# Tuning a nanobody against a Bdellovibrionales (2Fe-2S)-binding protein

The target is a (2Fe-2S)-binding protein from a Bdellovibrionales bacterium.

Target sequence: MSSTVKKPKEKPILFLPQEIEVKADSNSTLLEVALRHRVDLNHSCGGMGSCTTCRVFVLEGIESLGPRSELELERAEERYFADNERLSCQIAALPGLVVRIPSSSTS

Starting nanobody, numbered sequentially along the chain: DVQLQASGGGSVQAGGSLRLSCVASQNISIFDALGWYRQVPGSQRERVALILRSRTLYAGSVEGRFTISRDNAKNSIYLQMNNLKPEDSAVYYCRAETETGYWGQGTQVTVSS

This is the structural model for those sequences.
């Protein structure tokens, strides 16, 4: 199935609190897009920082993400995620997302 | 536990203006984002305008016509809507965001041609 896909203007993704806008890329994860654009989450990231780097609060666009996969759901239940708390490595970098990176390492 | 109370909606002819207000129950300086959203029945809410700590964002359809502002002393945010069009008719909601979002109740804006 081949066709020319129209590419309308798409709303950028907004990362808070840094207030960085990036171009959406539905073929990449949100984490990949964040790292590609040097969205710096904090300097204390390590092995557990993967959880901090991956974990975001979705403030806008959660309806577009669909439900958590079984893997993400298992993590969310283990860690008592809020309903808007998603793993950025498990969700697509869809247009119009507004996400807040947890800021516990920055005062 | 944050309460937001939106007001200022009403009916207006196309080309007219309205000013929406939203009063928060606590200090609005604690939020990373303050915004106005709108919803037409059967559609998802869409962002109209958003004040961040360092910048302000507008939907393309309202840019140049709408102005969002804040008054920290009054714990209030405002939406000045100029040159209104029938497609601006919707229920308008204010929102305040930290790690979660708090919604105000809607205020209806109706623009007749």
């Amino acid at each position: 199935m081949s066709s020319t896909v129209k590419k309308p203007k798409e709303k950028p993704i907004l990362f808070l609190p840094q207030e960085i806008e990036v171009k959406a890329d539905s073929n990449s994860t949100l984490l990949e897009v964040a790292l590609r654009h040097r969205v710096d989450l904090n300097h204390s990231c390590g092995g557990m920082g993967s959880c901090t780097t991956c974990r975001v609060f979705v403030l806008e666009g959660i309806e577009s993400l669909g439900p958590r996969s079984e893997l993400e759901l298992e993590r969310a239940e283990e860690r008592y995620f809020a309903d808007n708390e998603r793993l950025s490595c498990q969700i697509a970098a869809l247009p119009g997302l507004v996400v807040r990176i947890p800021s516990s390492s920055t005062s | 536990d944050v309460q937001l109370q939106a007001s200022g909606g009403g009916s207006v002819q196309a080309g007219g203006s309205l000013r929406l207000s939203c009063v928060a129950s606590q200090n609005i300086s604690i939020f990373d984002a303050l915004g106005w959203y709108r919803q037409v029945p059967g559609s998802q809410r869409e962002r109209v305008a958003l004040i961040l700590r360092s910048r302000t964002l507008y939907a393309g359809s309202v840019e140049g016509r709408f102005t969002i502002s804040r008054d920290n002393a009054k714990n209030s945010i405002y939406l000045q809507m100029n040159n209104l069009k029938p497609e601006d008719s919707a229920v308008y909601y204010c929102r305040a965001e930290t790690e979660t979002g708090y919604w105000g109740q809607g205020t209806q804006v109706t623009v007749s041609s």

All structures and binding effects described here come from computation, not measurement.

## 1. E97H

For E97H, predicted binding to the target is higher. In the parent, the starting nanobody, E97 of CDR3 packs against the target's L59 but holds its negative charge close to the target's E60. Histidine keeps the packing and is mostly uncharged, so the gain probably comes from relieving that repulsion. This design becomes the parent.

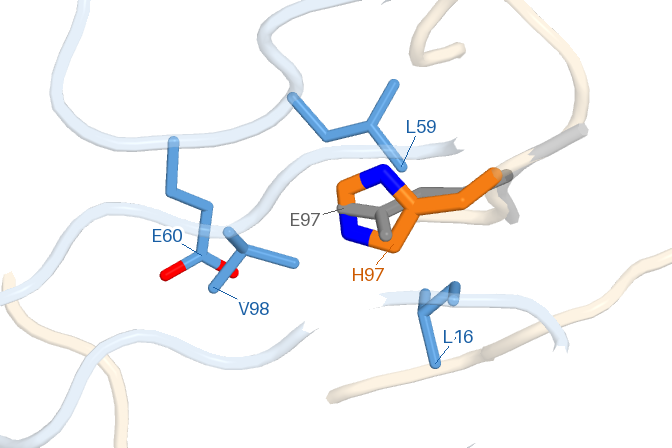
E97H beside the target's L16, L59, E60 and V98, with the old side chain in gray, the new one in orange and target residues in blue. These views use one predicted model apiece and draw its polar contacts as dashes; the discussion ignores those that don't recur across predictions.

## 2. L57I

The L57I variant's predicted affinity stays about level with the parent's. Leucine at this CDR2 position only grazes the target's L14 and E21, and isoleucine does the same. Elsewhere, the binder's R47 comes near the like-charged K11 of the target. So light a contact seems indifferent to where the side chain branches, and L57 stays.

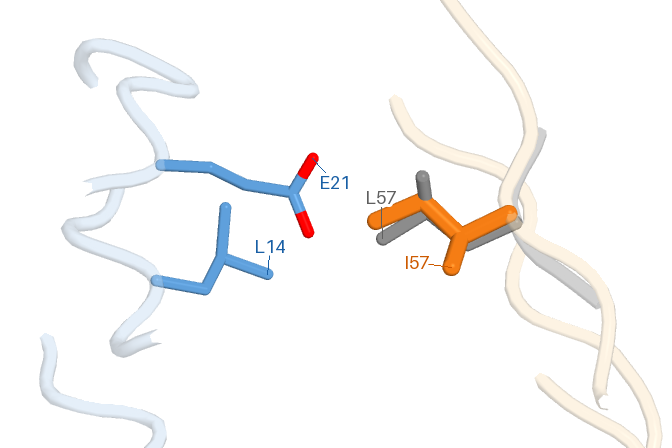
L57I with the target's L14 and E21.

## 3. E99Y

If E99Y is tested, it should come out ahead of the parent. E99 of CDR3 packs against the target's F57 and makes a backbone hydrogen bond to its N84. Tyrosine preserves both, extends the packing to the target's R100 and P102, and hydrogen-bonds to the backbone of its S103. The binder's H97 also gains a hydrogen bond to the target's E60.

A broad ring with a polar tip appears well suited to a patch that offers both packing surface and exposed backbone. Y99 is carried forward.

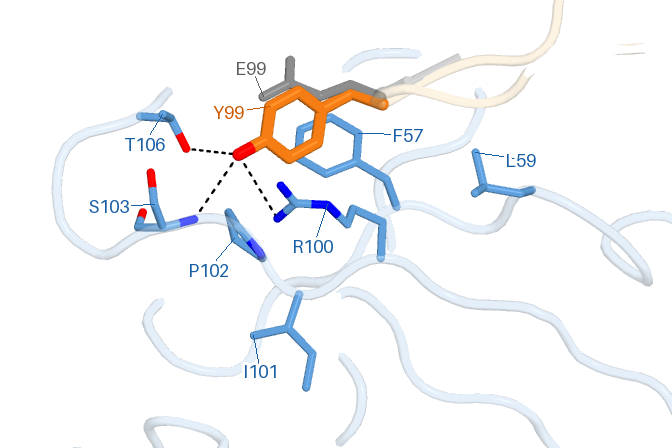
E99Y among the target's F57, L59, R100, P102 and S103.

## 4. I30R, S54R, R55G and T98S

I30R, S54R, R55G and T98S together: a better binder, by prediction. In CDR2, S54 hydrogen-bonds to the target's E19 through both backbone and side chain. R54 keeps the backbone bond, packs against E19 and reaches the backbone of the target's Q18. Next door, R55G gives up a salt bridge to the target's E21, leaving a glycine that just brushes E19. The binder's L52 also loses its packing against the target's L14.

Position 30 in CDR1 has no lasting contact before or after, and position 98 in CDR3 only skims the target's L59 and R100. The contact changes cluster in CDR2, but no single mutation can be credited. All four pass into the parent.

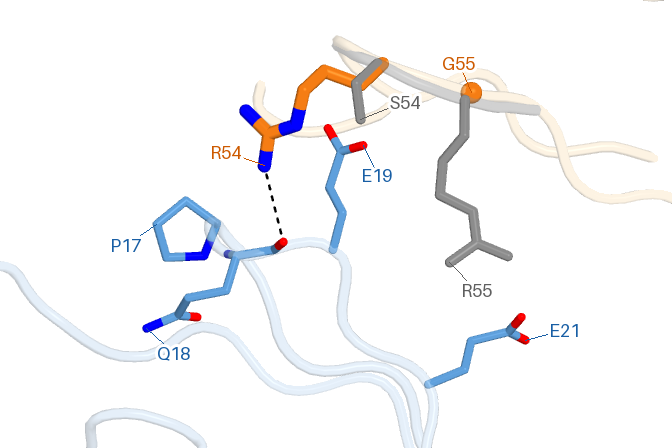
S54R and R55G beside the target's P17, Q18, E19 and E21.

## 5. L52A

For L52A, modelled binding is lower. L52 of CDR2 packs against the target's E19, and alanine still does. Elsewhere, the binder's G55 gains a backbone hydrogen bond to E19, and its R47 no longer sits near the target's K11. These changes do not explain the decline, though leucine's larger nonpolar side chain may fill the space better or support the loop. L52 is retained.

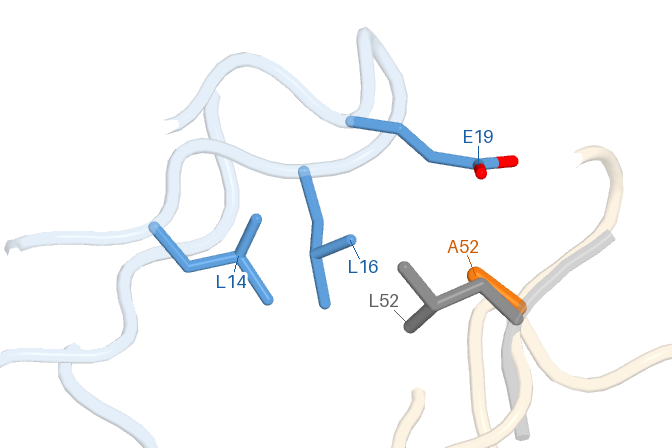
L52A with the target's L14, L16 and E19.

## 6. L52N

The L52N variant's predicted affinity sinks far below the parent's. No reliable bound arrangement emerges, so there are no new contacts to compare with leucine's packing on the target's E19. Asparagine is near leucine in size but polar, and its amide is costly to bury without partners. Taken with alanine, this suggests that the position needs both bulk and nonpolar character. The parent is unchanged.

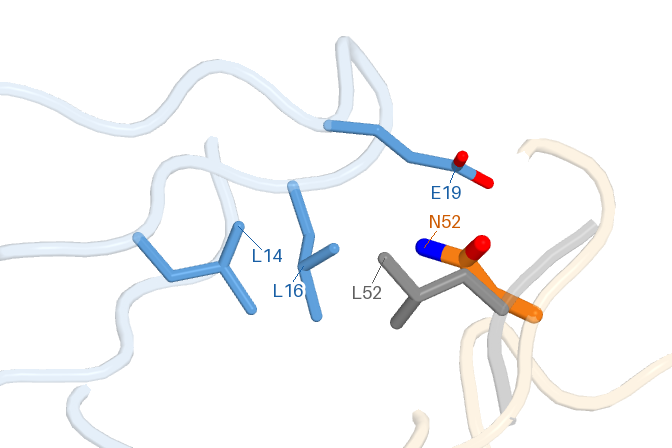
L52N, laid onto the parent's pose, with the target's L14, L16 and E19.

## 7. G101I

If G101I is tested, it should fall behind the parent. G101 of CDR3 hardly reaches the target's L59, whereas isoleucine packs against it. The binder's R95 also gains a salt bridge to the target's E60, and its G55 a backbone hydrogen bond to E19. Against this, the binder's D32 loses its packing on the target's L16, and H97 its hydrogen bond to E60.

A branched side chain in place of flexible glycine may shift the loop at a cost that outweighs the added contacts. G101 stays.

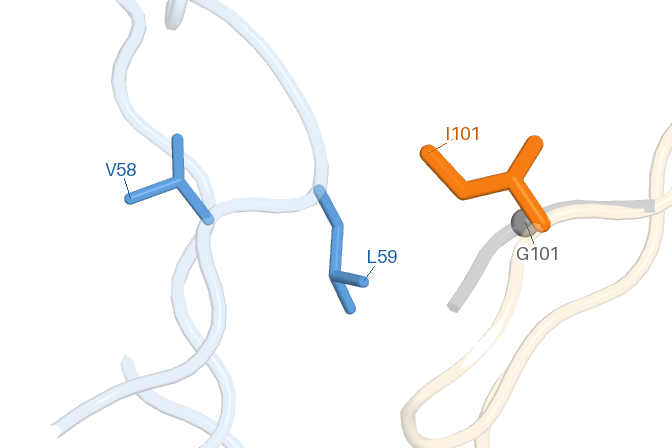
G101I next to the target's V58 and L59.

## 8. S98Y

S98Y: no clear change in predicted binding. Despite its size, tyrosine at this CDR3 position skims the target's L59 and R100 just as serine does. The binder's D32 picks up packing on the target's P17, while H97 loses packing on E60. The ring apparently finds nothing to rest on, and the parent keeps S98.

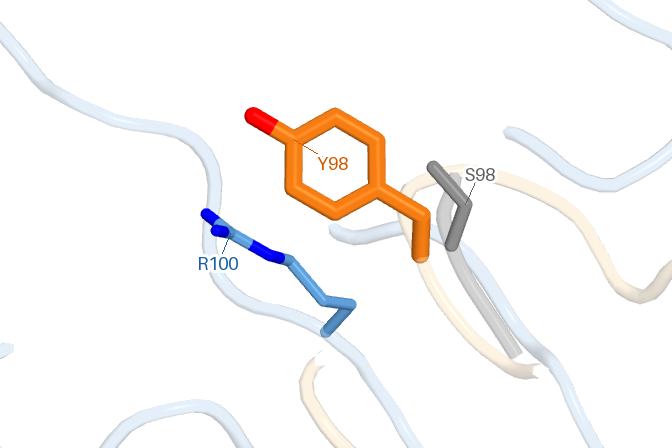
S98Y near the target's R100.

## 9. R53H

For R53H, computed binding holds roughly steady. R53 of CDR2 hydrogen-bonds to the target's E19 through its backbone, which histidine does equally well. The binder's D32 again gains packing on the target's P17. Arginine's charge seems to add little here, even beside a glutamate, but with no gain from replacing it R53 remains.

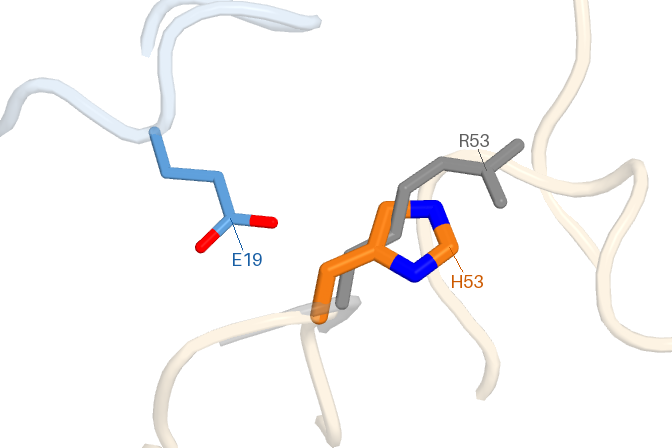
R53H with the target's E19.

## 10. H97L

The H97L variant's predicted affinity rises above the parent's. H97 packs against the target's L59 and E60 and hydrogen-bonds to E60. Leucine keeps only the packing on L59, so the design improves while losing contacts.

The progression from glutamate to histidine to leucine suggests that this CDR3 site favors a nonpolar partner for the target's L59. A hydrogen bond can be worth little when both partners must shed water to form it. This design becomes the parent.

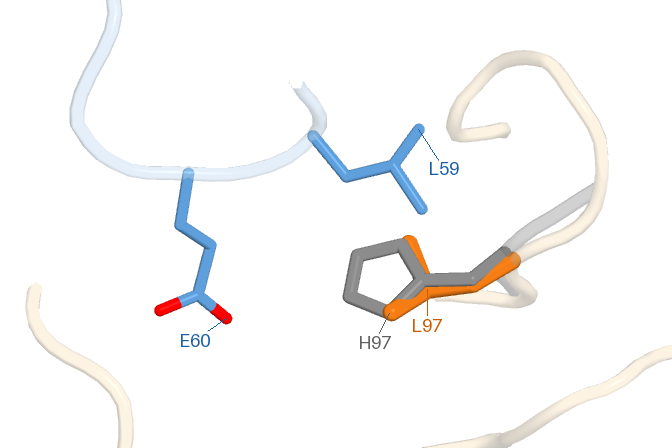
H97L against the target's L59 and E60.

## 11. R53K

If R53K is tested, it should come out about level with the parent. Lysine preserves the backbone hydrogen bond from this CDR2 position to the target's E19. Since arginine, histidine and lysine all fare alike, the main chain probably does the work. R53 is kept.

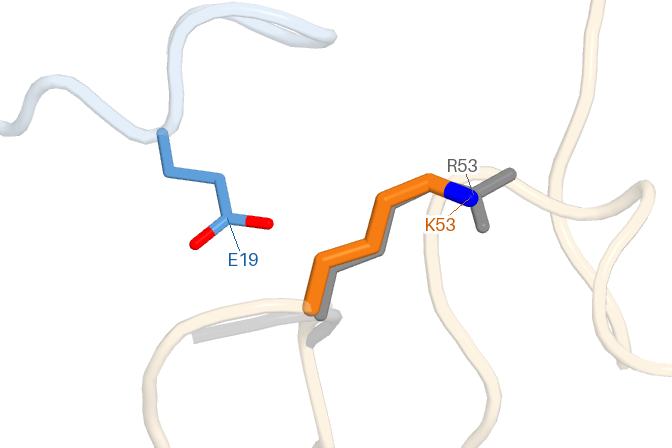
R53K with the target's E19.

## 12. S98T

S98T: essentially no change in expected binding. Threonine, the starting residue at this CDR3 position, touches the target's L59 and R100 as lightly as serine. This suggests that T98S contributes little to the gain in design 4. The parent stands.

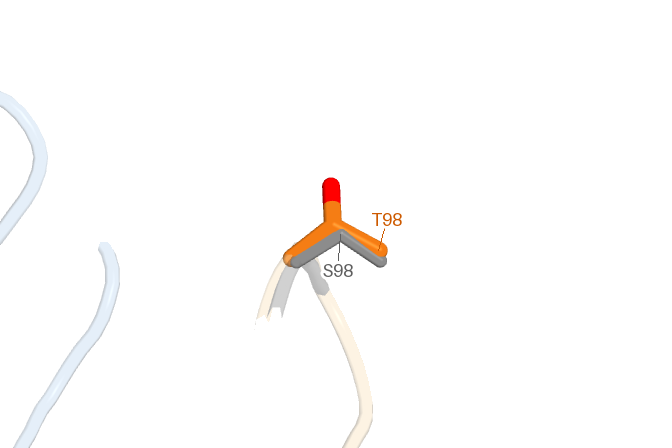
S98T, with no target residue close enough to be drawn.

## 13. D32E, R53K, L57Y and R95G

For D32E, R53K, L57Y and R95G combined, predicted binding is much lower. In CDR1, E32 keeps aspartate's salt bridge to the target's R100 and its packing on L16 and R100, and adds P17. In CDR2, K53 keeps the backbone bond to the target's E19, while Y57 adds the target's L14 to leucine's contact with E21. In CDR3, R95G removes a hydrogen bond to the backbone of the target's L59 and leaves no stable contact.

Losing R95 is a plausible cause, and R53K alone is neutral, but the longer acid or the bulky tyrosine could also be responsible. None of these mutations is carried forward.

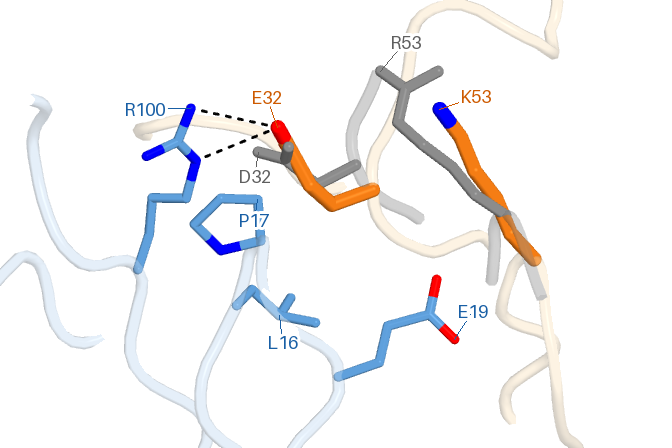
D32E and R53K with the target's L16, P17, E19 and R100.

## 14. A33P

The A33P variant's modelled affinity drops far below the parent's. Proline packs against the target's L16, which A33 of CDR1 only brushes. However, the neighboring D32 loses its packing on the target's L16 and R100, along with its salt bridge to R100, and now lies near the like-charged E19.

New backbone hydrogen bonds from the binder's D32 and S98 to the target's R100 evidently do not compensate. Proline's constrained backbone probably reshapes the loop and displaces the aspartate. A33 stays.

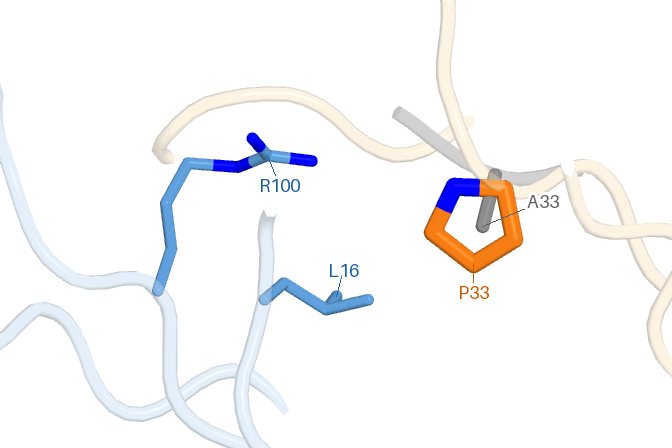
A33P with the target's L16 and R100.

## 15. D32W

If D32W is tested, it should come out far behind the parent. D32 of CDR1 fits against the target's L16 and R100 and pairs with the arginine's charge. With tryptophan, no dependable complex is predicted. The large neutral ring cannot form the salt bridge and may also crowd the site, and these effects cannot be separated. D32 is retained.

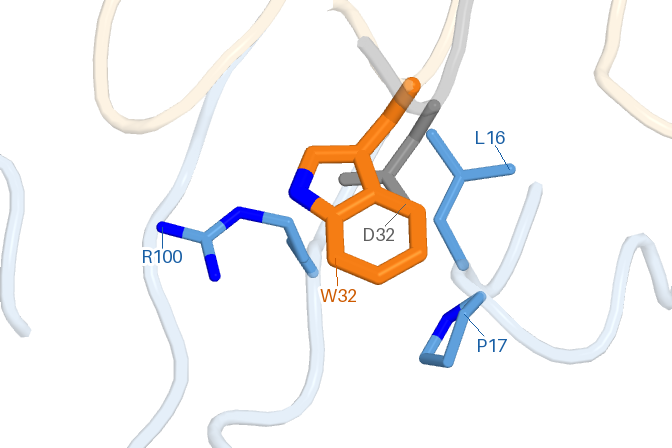
D32W with the target's L16, P17 and R100.

## 16. L50N

L50N: a worse binder, as modelled. L50 of CDR2 only grazes the target's L14, and asparagine makes no lasting contact. The larger changes lie elsewhere: the binder's R47 loses its packing and salt bridge with the target's E60, and L57 loses its packing on E21. A new salt bridge from the binder's R95 to E60 and a backbone bond from G55 to E19 do not make up the difference. L50 may help position its neighbors, and it stays.

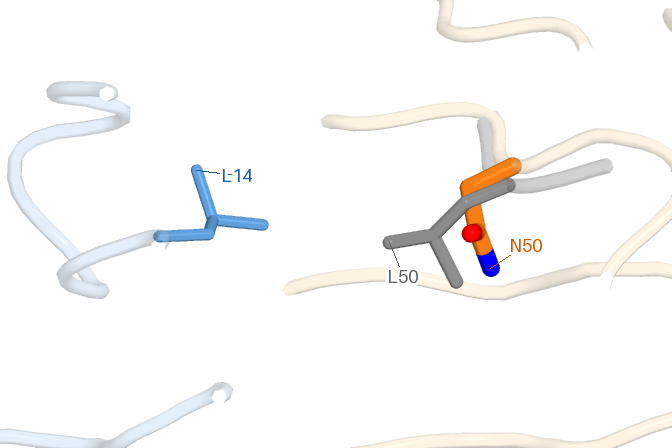
L50N near the target's L14.

## What the target asks of a binder

The best overall is design 10, which carries I30R, S54R, R55G, E97L, T98S and E99Y. It is predicted to bind far better than the starting nanobody, with a confidently modelled interface.

Final sequence: DVQLQASGGGSVQAGGSLRLSCVASQNISRFDALGWYRQVPGSQRERVALILRRGTLYAGSVEGRFTISRDNAKNSIYLQMNNLKPEDSAVYYCRALSYTGYWGQGTQVTVSS

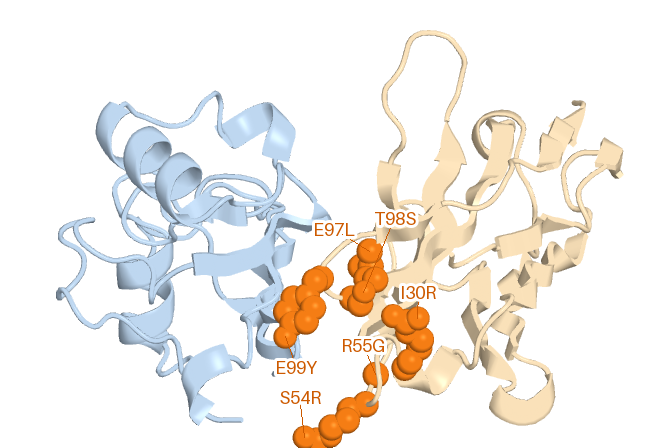
The whole final complex, with the target in pale blue, the binder in pale orange and the side chains that differ from the start as orange spheres.

In CDR3, the predictions favor a nonpolar residue at 97 against the target's L59, and tyrosine at 99 across the target's F57, R100 and P102, with hydrogen bonds to N84, R100 and S103. In CDR1, they favor a compact acid, D32, paired with the target's R100. In CDR2, leucine at 52 packs on the target's E19 while the backbone of 53 and 54 hydrogen-bonds to it.

The framework's Y37 and R47 engage the target's E60, and the binder's R95 bonds to the backbone of L59, though none of these is mutated alone. Binder positions 53 and 98 tolerate the substitutions tried, and 57 accepts isoleucine.

The predictions argue against an acid at binder position 97, tryptophan at 32, proline at 33, a small or polar residue at 52, asparagine at 50 and isoleucine at 101. They favor side chains that match the local chemistry while leaving neighboring contacts intact.